Redesigning a minibinder for a winged helix-turn-helix protein

The target is a winged helix-turn-helix domain-containing protein from Terriglobia.

Target sequence: MSEEKRNWREDLKIFRERLGGLTEAKKALAKDQRDTTKAIQEALKEGPRTVPEISSLTKIPTQKVLWYIMAMKRYNKVAEAGQAGDYYRYQWKEASS

Starting binder: SSEEELLAKLDRLIKQVIERNPEYRSGFEDMKKIEPKPKKARIQFLKMIGFNDEEIAEEVKKQ

Predicted starting complex, target first:
């Protein structure tokens, strides 16, 4: 009836990207994203870790870590690497060489 | 209860999302472990993948 047969998640992503002009708020957000990404990558340098372990190492709240891990997983920067108890472990995927 | 009904609707919505995007399953399972409040865990997961509050309310009505 009302819902179109399409990938609504992809539509929302495209909409946000199209409306995004650079502002001071967006510049600060971009810096925070780079800093957060770097911190998580560093926490994964020595092997796979769970979200709580990454949170402890980086001092970033667990929910924020999970947000970044899922984004990184979607962009093939991170992969699942087994489980530790009730949590998944995630590992950094190095660029192919 | 109305909260139990809402949780069931959220679970049906999330099942549909994961069926189309299997890569989100680990995120949902981990979110349920880090956020002990069951309704909050589900809403936080949906926001994590791009929903806003209005979209969640609208999609829940469809369930």
């Amino acid at each position: 009836m009302s819902e179109e047969k399409r990938n609504w998640r992809e539509d929302l992503k495209i909409f946000r990207e199209r409306l995004g002009g650079l502002t001071e708020a967006k510049k600060a957000l971009a810096k925070d994203q780079r800093d957060t990404t770097k911190a998580i990558q560093e926490a994964l340098k020595e092997g796979p870790r769970t979200v709580p372990e990454i949170s402890s190492l980086t001092k970033i709240p667990t929910q924020k870590v999970l947000w970044y891990i899922m984004a990184m997983k979607r962009y093939n920067k991170v992969a699942e690497a087994g489980q530790a108890g009730d949590y998944y472990r995630y590992q950094w995927k190095e660029a192919s060489s | 209860s109305s909260e139990e009904e809402l949780l069931a609707k959220l679970d049906r919505l999330i099942k549909q999302v994961i069926e189309r995007n299997p890569e989100y399953r680990s995120g949902f399972e981990d979110m349920k472990k880090i956020e002990p409040k069951p309704k909050k865990a589900r809403i936080q997961f949906l926001k994590m993948i791009g929903f806003n509050d209005e979209e969640i309310a609208e999609e829940v009505k469809k369930q």

Nothing here is measured at the bench: every structure and every change in binding is a computer prediction.

Trial 1. The first replacements are S26V and K33N, in the binder's second helix. Ser26 hydrogen-bonds to the target's Glu80 and Tyr90, while Lys33 rests against its Asp86 and Tyr87. With this pair, predicted binding falls steeply, and no reliable bound arrangement emerges. Valine lacks serine's hydroxyl, a plausible cause, though the two effects cannot be separated.

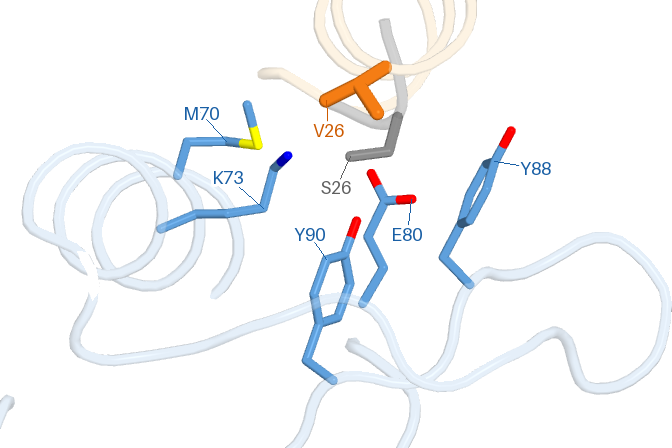
S26V overlaid on the earlier pose, with the old side chain gray, the new one orange, and target residues including Glu80, Tyr88 and Tyr90 blue. These views use one predicted model apiece and draw its polar contacts as dashes; the text goes by what most predictions agree on, which may be fewer bonds.

Trial 2. K33Y and I34Y replace the lysine beside target Asp86 and Tyr87 and the isoleucine touching target Thr62, Gln63 and Leu66. Against the starting design, they are predicted to make a far poorer binder. Its position on the target becomes uncertain, perhaps because two adjacent aromatic rings need more room than this surface offers.

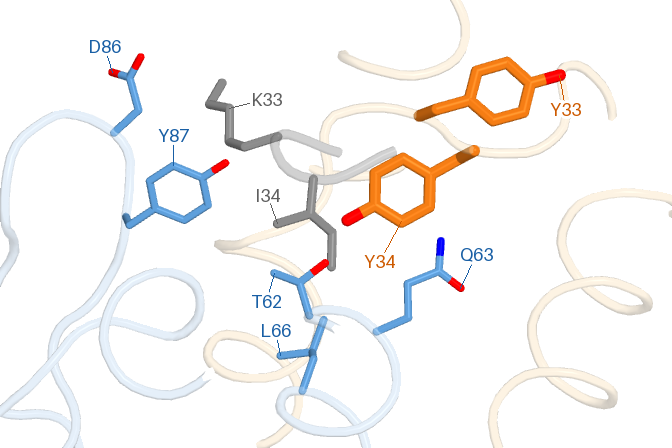
K33Y and I34Y overlaid on the earlier pose, near target Thr62, Leu66, Asp86 and Tyr87.

Trial 3. G27A adds a methyl group to a glycine that grazes target Leu66, Met70 and Tyr90, while E59N changes a fourth-helix residue with no lasting contact. When both are introduced, modelled binding weakens, leaving no convincing placement. The second helix may lie too close to the target to admit a side chain at 27, although E59N could contribute.

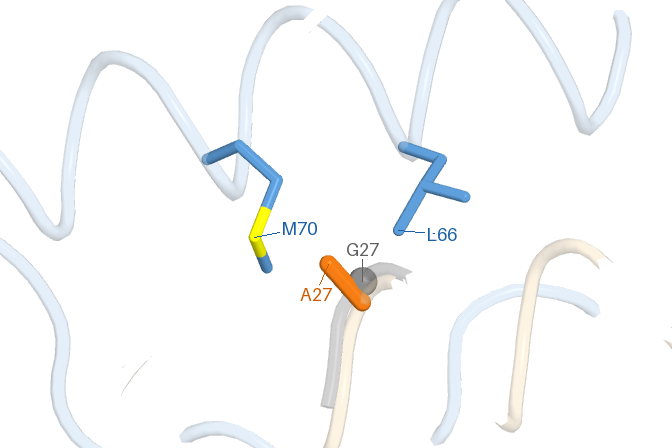
G27A beside target Leu66 and Met70.

Trial 4. K62R exchanges one positive side chain for another in the fourth helix, off the interface. Predicted binding stays about where it was, and the replacement is not kept. Arginine finds no steady partner either. The backbone hydrogen bond from binder Lys33 to target Tyr87 disappears, suggesting that it matters little.

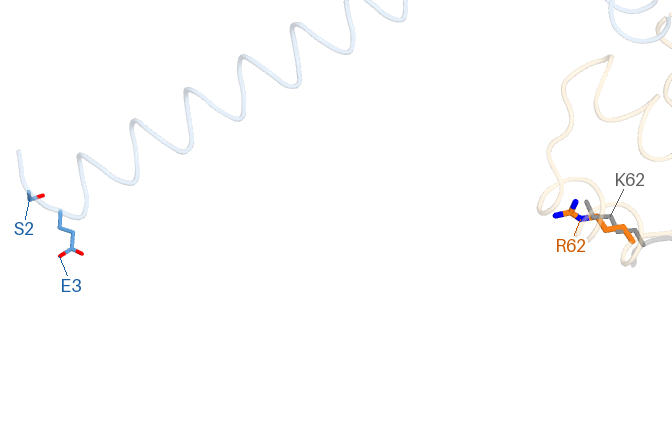
K62R with target Ser2 and Glu3.

Trial 5. D30I, M31L and E55M come together. Binder Asp30 hydrogen-bonds to target Tyr90 and the backbone of target Tyr88; binder Met31 touches target Gln63 and Leu66; binder Glu55 has no regular partner. The trio is predicted to give a much poorer binder, without a dependable bound structure. Isoleucine cannot make aspartate's hydrogen bonds, which makes D30I a suspect.

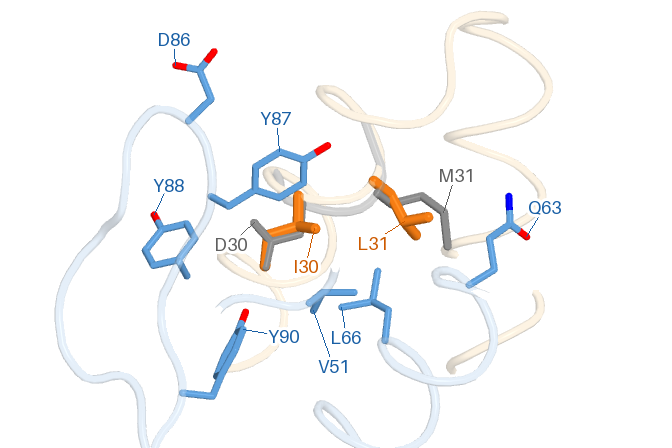
D30I and M31L overlaid on the earlier pose, near target Gln63, Leu66, Tyr88 and Tyr90.

Trial 6. D30E lengthens that same aspartate, while I49G and F51S shrink two hydrophobic binder residues outside the interface. When they enter the starting design, computed binding is greatly weakened and the complex is poorly defined. Glutamate may overshoot aspartate's partners, or losing two large side chains may loosen the binder's fold.

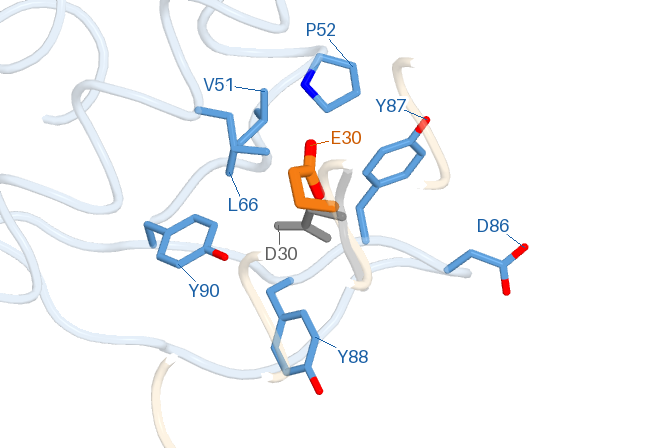
D30E overlaid on the earlier pose, near target Leu66, Tyr88 and Tyr90.

Trial 7. E23F alters a second-helix glutamate whose backbone hydrogen-bonds to target Lys73. With this replacement alone, predicted binding goes down, and the binder has no clear seat. A backbone bond needs no particular side chain, so the contacts do not explain the loss; a hydrophobic ring may simply suit this polar spot badly.

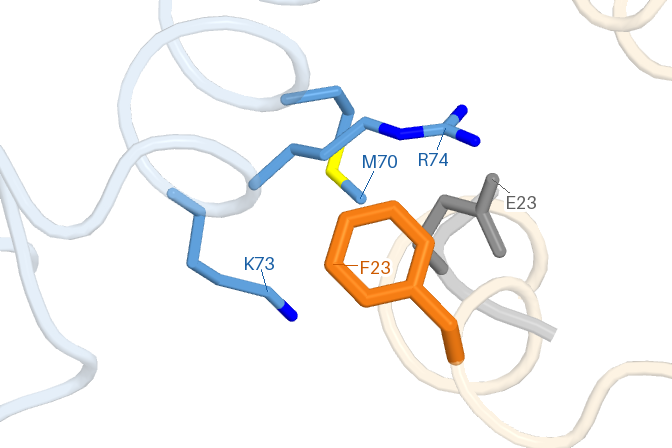
E23F with target Met70, Lys73 and Arg74.

Trial 8. E23N puts a small amide at that position by target Lys73, and I49T changes a third-helix isoleucine with no steady target contact. Against the starting design, the pair is predicted to make a better binder, and it becomes the best design so far. Asn23 keeps the backbone bond and Thr49 stays off the interface, so the contacts reveal neither the reason nor which replacement helps.

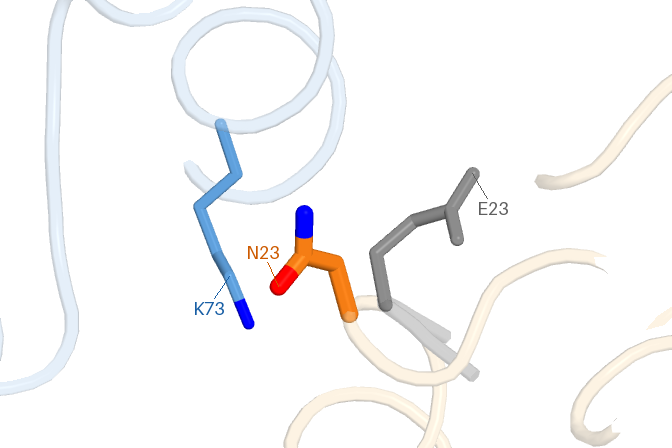
E23N beside target Lys73.

Trial 9. M31Q swaps the methionine lying against target Gln63 and Leu66 for a polar side chain of similar length. When it is introduced into the best design so far, modelled binding is sharply weakened, with no trustworthy placement. In this setting, the binder may depend on methionine's hydrophobic contact with Leu66.

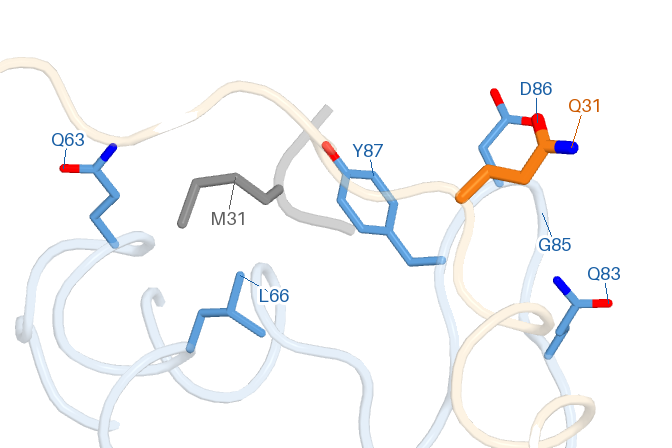
M31Q overlaid on the earlier pose, near target Gln63, Leu66 and Tyr87.

Trial 10. S26E and E29Y change two binder residues that lean on target Tyr88; Ser26 now also hydrogen-bonds to target Lys73, along with Glu80 and Tyr90. Predicted binding drops heavily, and no clear complex forms. A glutamate at 26 could crowd this site and repel Glu80, though the new tyrosine may share the blame.

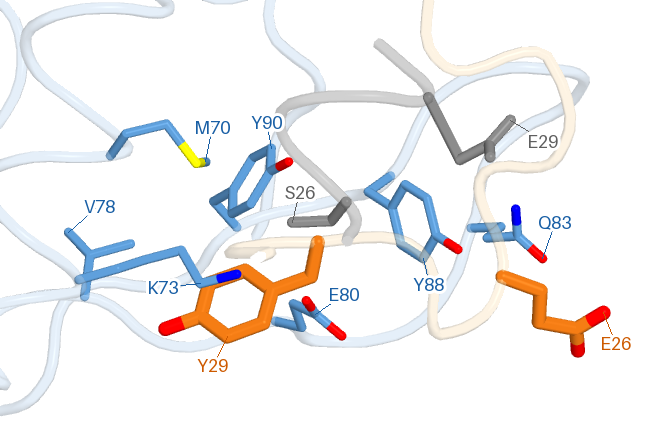
S26E and E29Y overlaid on the earlier pose, near target Lys73, Glu80, Tyr88 and Tyr90.

Trial 11. G27D replaces the glycine skimming target Leu66, Met70 and Tyr90, and Q44R replaces a third-helix glutamine brushing target Gln63 and Trp67. The expected result is a far poorer binder than the best design so far, with its position unresolved. Aspartate would push bulk and charge toward a hydrophobic patch. As in trial 3, position 27 seems short of room, but neither trial isolates it.

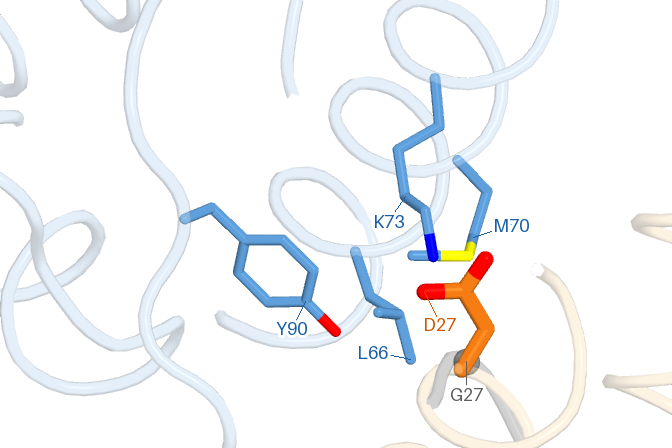
G27D overlaid on the earlier pose, near target Leu66, Met70 and Tyr90.

Trial 12. Y24M removes a tyrosine that rests on and hydrogen-bonds to target Arg74, while K33Q neutralizes the lysine against target Asp86 and Tyr87. When both go in, predicted binding improves, and they are carried forward. Met24 settles against target Met70, and Gln33 retains the lysine's partners. A flexible hydrophobic chain may suit Met70 well, although either replacement could supply the gain.

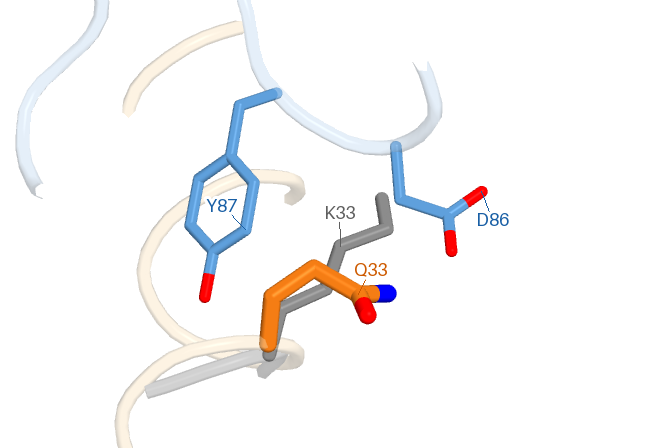
K33Q beside target Asp86 and Tyr87.

Trial 13. K47N shortens a third-helix lysine that now only brushes target Trp67. Computed binding goes up, so the replacement is kept. Asn47 touches the ring just as lightly. The gain belongs to this one change, but the contacts do not account for it.

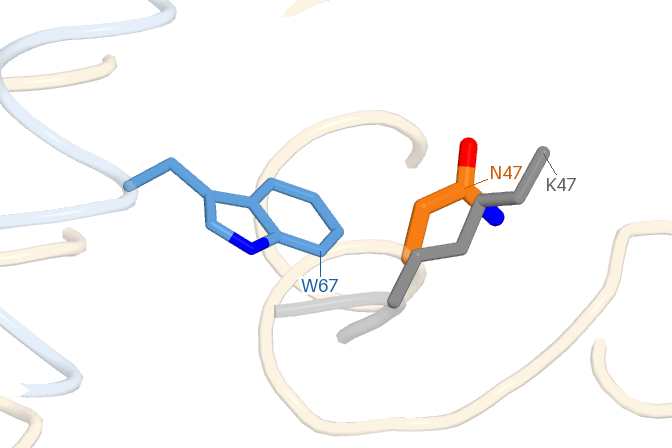
K47N beside target Trp67.

Trial 14. N21E changes a binder loop residue with no lasting target contact, and M31Q again replaces the methionine on target Leu66. Against the best design so far, they are predicted to leave a much poorer binder, which cannot be placed reliably. This echoes trial 9, so M31Q could explain the loss, leaving the role of N21E unclear.

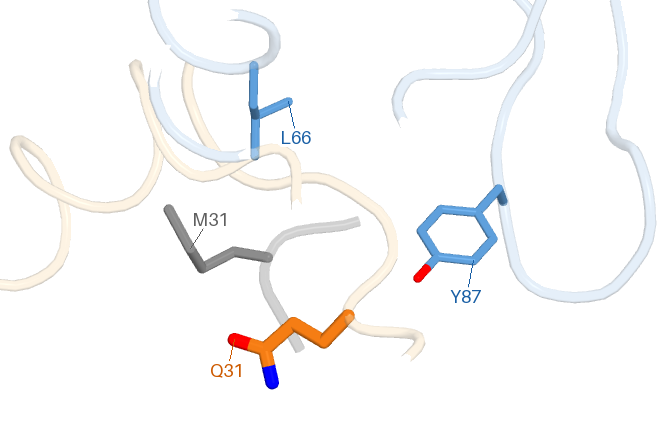
M31Q overlaid on the earlier pose, near target Leu66 and Tyr87.

Trial 15. M31Q is combined with K37N and Q44F. Binder Met31 touches target Leu66, binder Lys37 sits in a loop without a steady partner, and binder Gln44 now hydrogen-bonds to target Gln63. When the three are introduced, modelled binding improves, and all are kept. Gln31 still lies against Leu66 and takes over the hydrogen bond to Gln63, which Phe44 only grazes. Removing Gln44 may free that partner for Gln31, which would fit the earlier losses with M31Q, though K37N could also matter. Binder Met48 loses touch with target Met70.

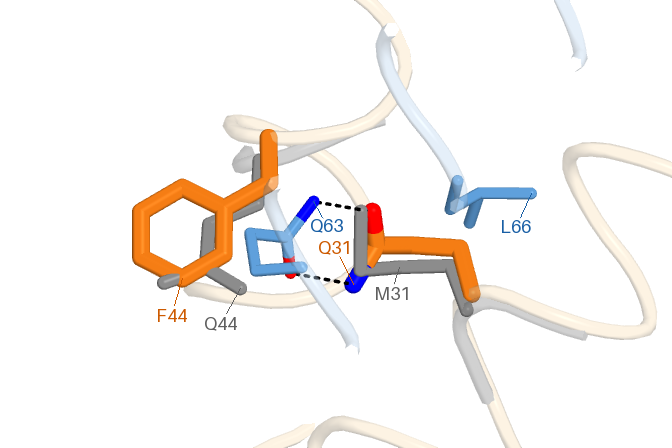
M31Q and Q44F with target Gln63 and Leu66.

Trial 16. L10F enlarges a first-helix leucine that does not engage the target. Predicted binding holds roughly level, and the leucine stays. Phe10 makes no steady contact either, so the binder appears to accommodate the ring without benefiting.

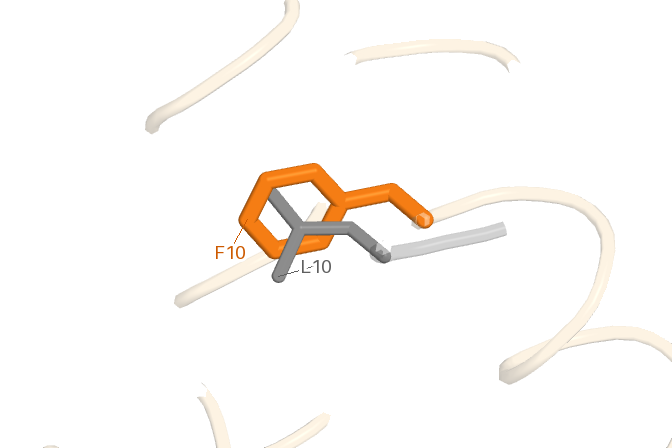
L10F, with no target residue close enough to draw.

Trial 17. L10F returns with F51M, in a loop, and Q63L, at the binder's own last residue. None of the old residues holds on to the target. The prediction is an essentially unchanged binder, and the set is not adopted. The new side chains also stay off the interface, and binder Met48 regains target Met70 to no evident advantage.

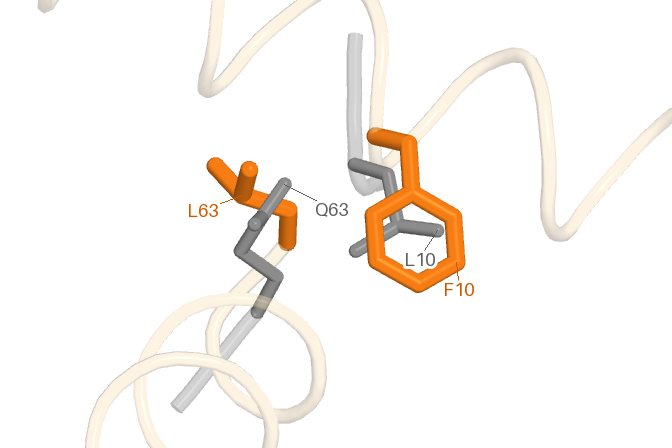
Binder replacements L10F and Q63L, with no target residue close enough to draw.

Trial 18. N21E and F51M alter two binder loop residues, neither in regular contact with the target. When they join the best design so far, computed binding is severely weakened and the bound arrangement is uncertain. Since F51M was tolerated in trial 17, suspicion falls on N21E.

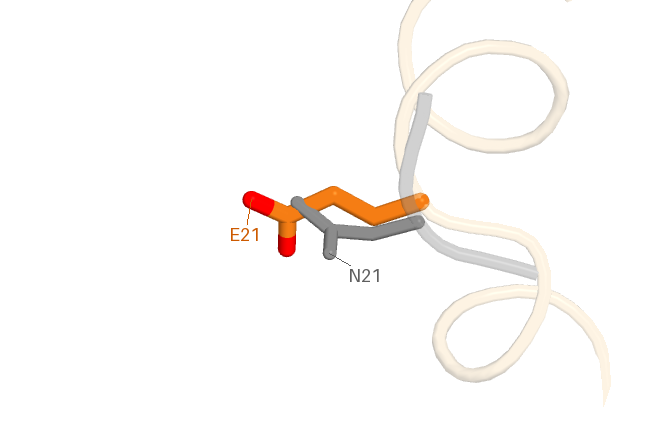
N21E overlaid on the earlier pose, with no target residue close enough to draw.

Trial 19. Q16R, in the first helix, accompanies N21E; neither old residue has a steady target partner. Predicted binding goes far down, and both are discarded. Yet Glu21 forms a salt bridge with target Arg74 and binder Met48 touches target Met70 again, while Arg16 remains unengaged. These contacts do not explain the loss. Every trial containing N21E fares badly, so Asn21 may help shape the loop leading into the second helix, though it is never changed alone.

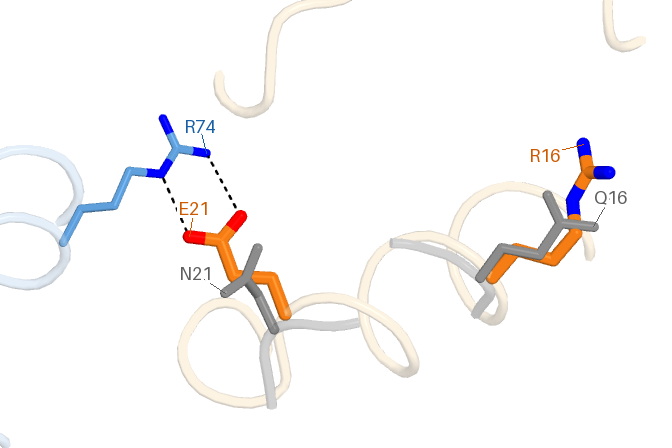
Q16R and N21E with target Arg74.

The best design overall comes from trial 15 and carries E23N, Y24M, M31Q, K33Q, K37N, Q44F, K47N and I49T. It is predicted to bind far better than the start, with a confidently modelled interface.

Final binder: SSEEELLAKLDRLIKQVIERNPNMRSGFEDQKQIEPNPKKARIFFLNMTGFNDEEIAEEVKKQ

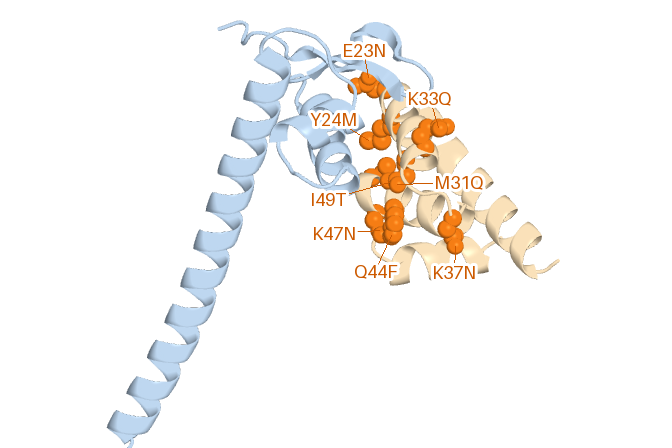
The final complex, with the target pale blue, the binder pale orange, and side chains that differ from the start as orange spheres.

The predictions favor a binder whose second helix carries most of the interface, with short polar side chains at its center. Binder Ser26 hydrogen-bonds to target Lys73, Glu80 and Tyr90, and binder Asp30 to target Tyr90 and the Tyr88 backbone. Between them, Gly27 probably lets the helix sit close, while Glu29 rests on target Tyr88.

Around this center, the favored design covers target Leu66 and Trp67 with hydrophobic side chains, Ile34 and Met48. It has a flexible methionine at binder position 24, which ends up against target Arg74, and neutral amides at 23, 33 and 47, facing target Lys73, Tyr87 and Trp67 respectively. Glutamine at 31 is favored only in the company of Phe44 and Asn37.

The predictions argue against phenylalanine at binder position 23 and, on evidence from combined replacements, against enlarging 26 or 27, replacing Asp30, pairing tyrosines at 33 and 34, or putting glutamate at 21, even when it gains a salt bridge.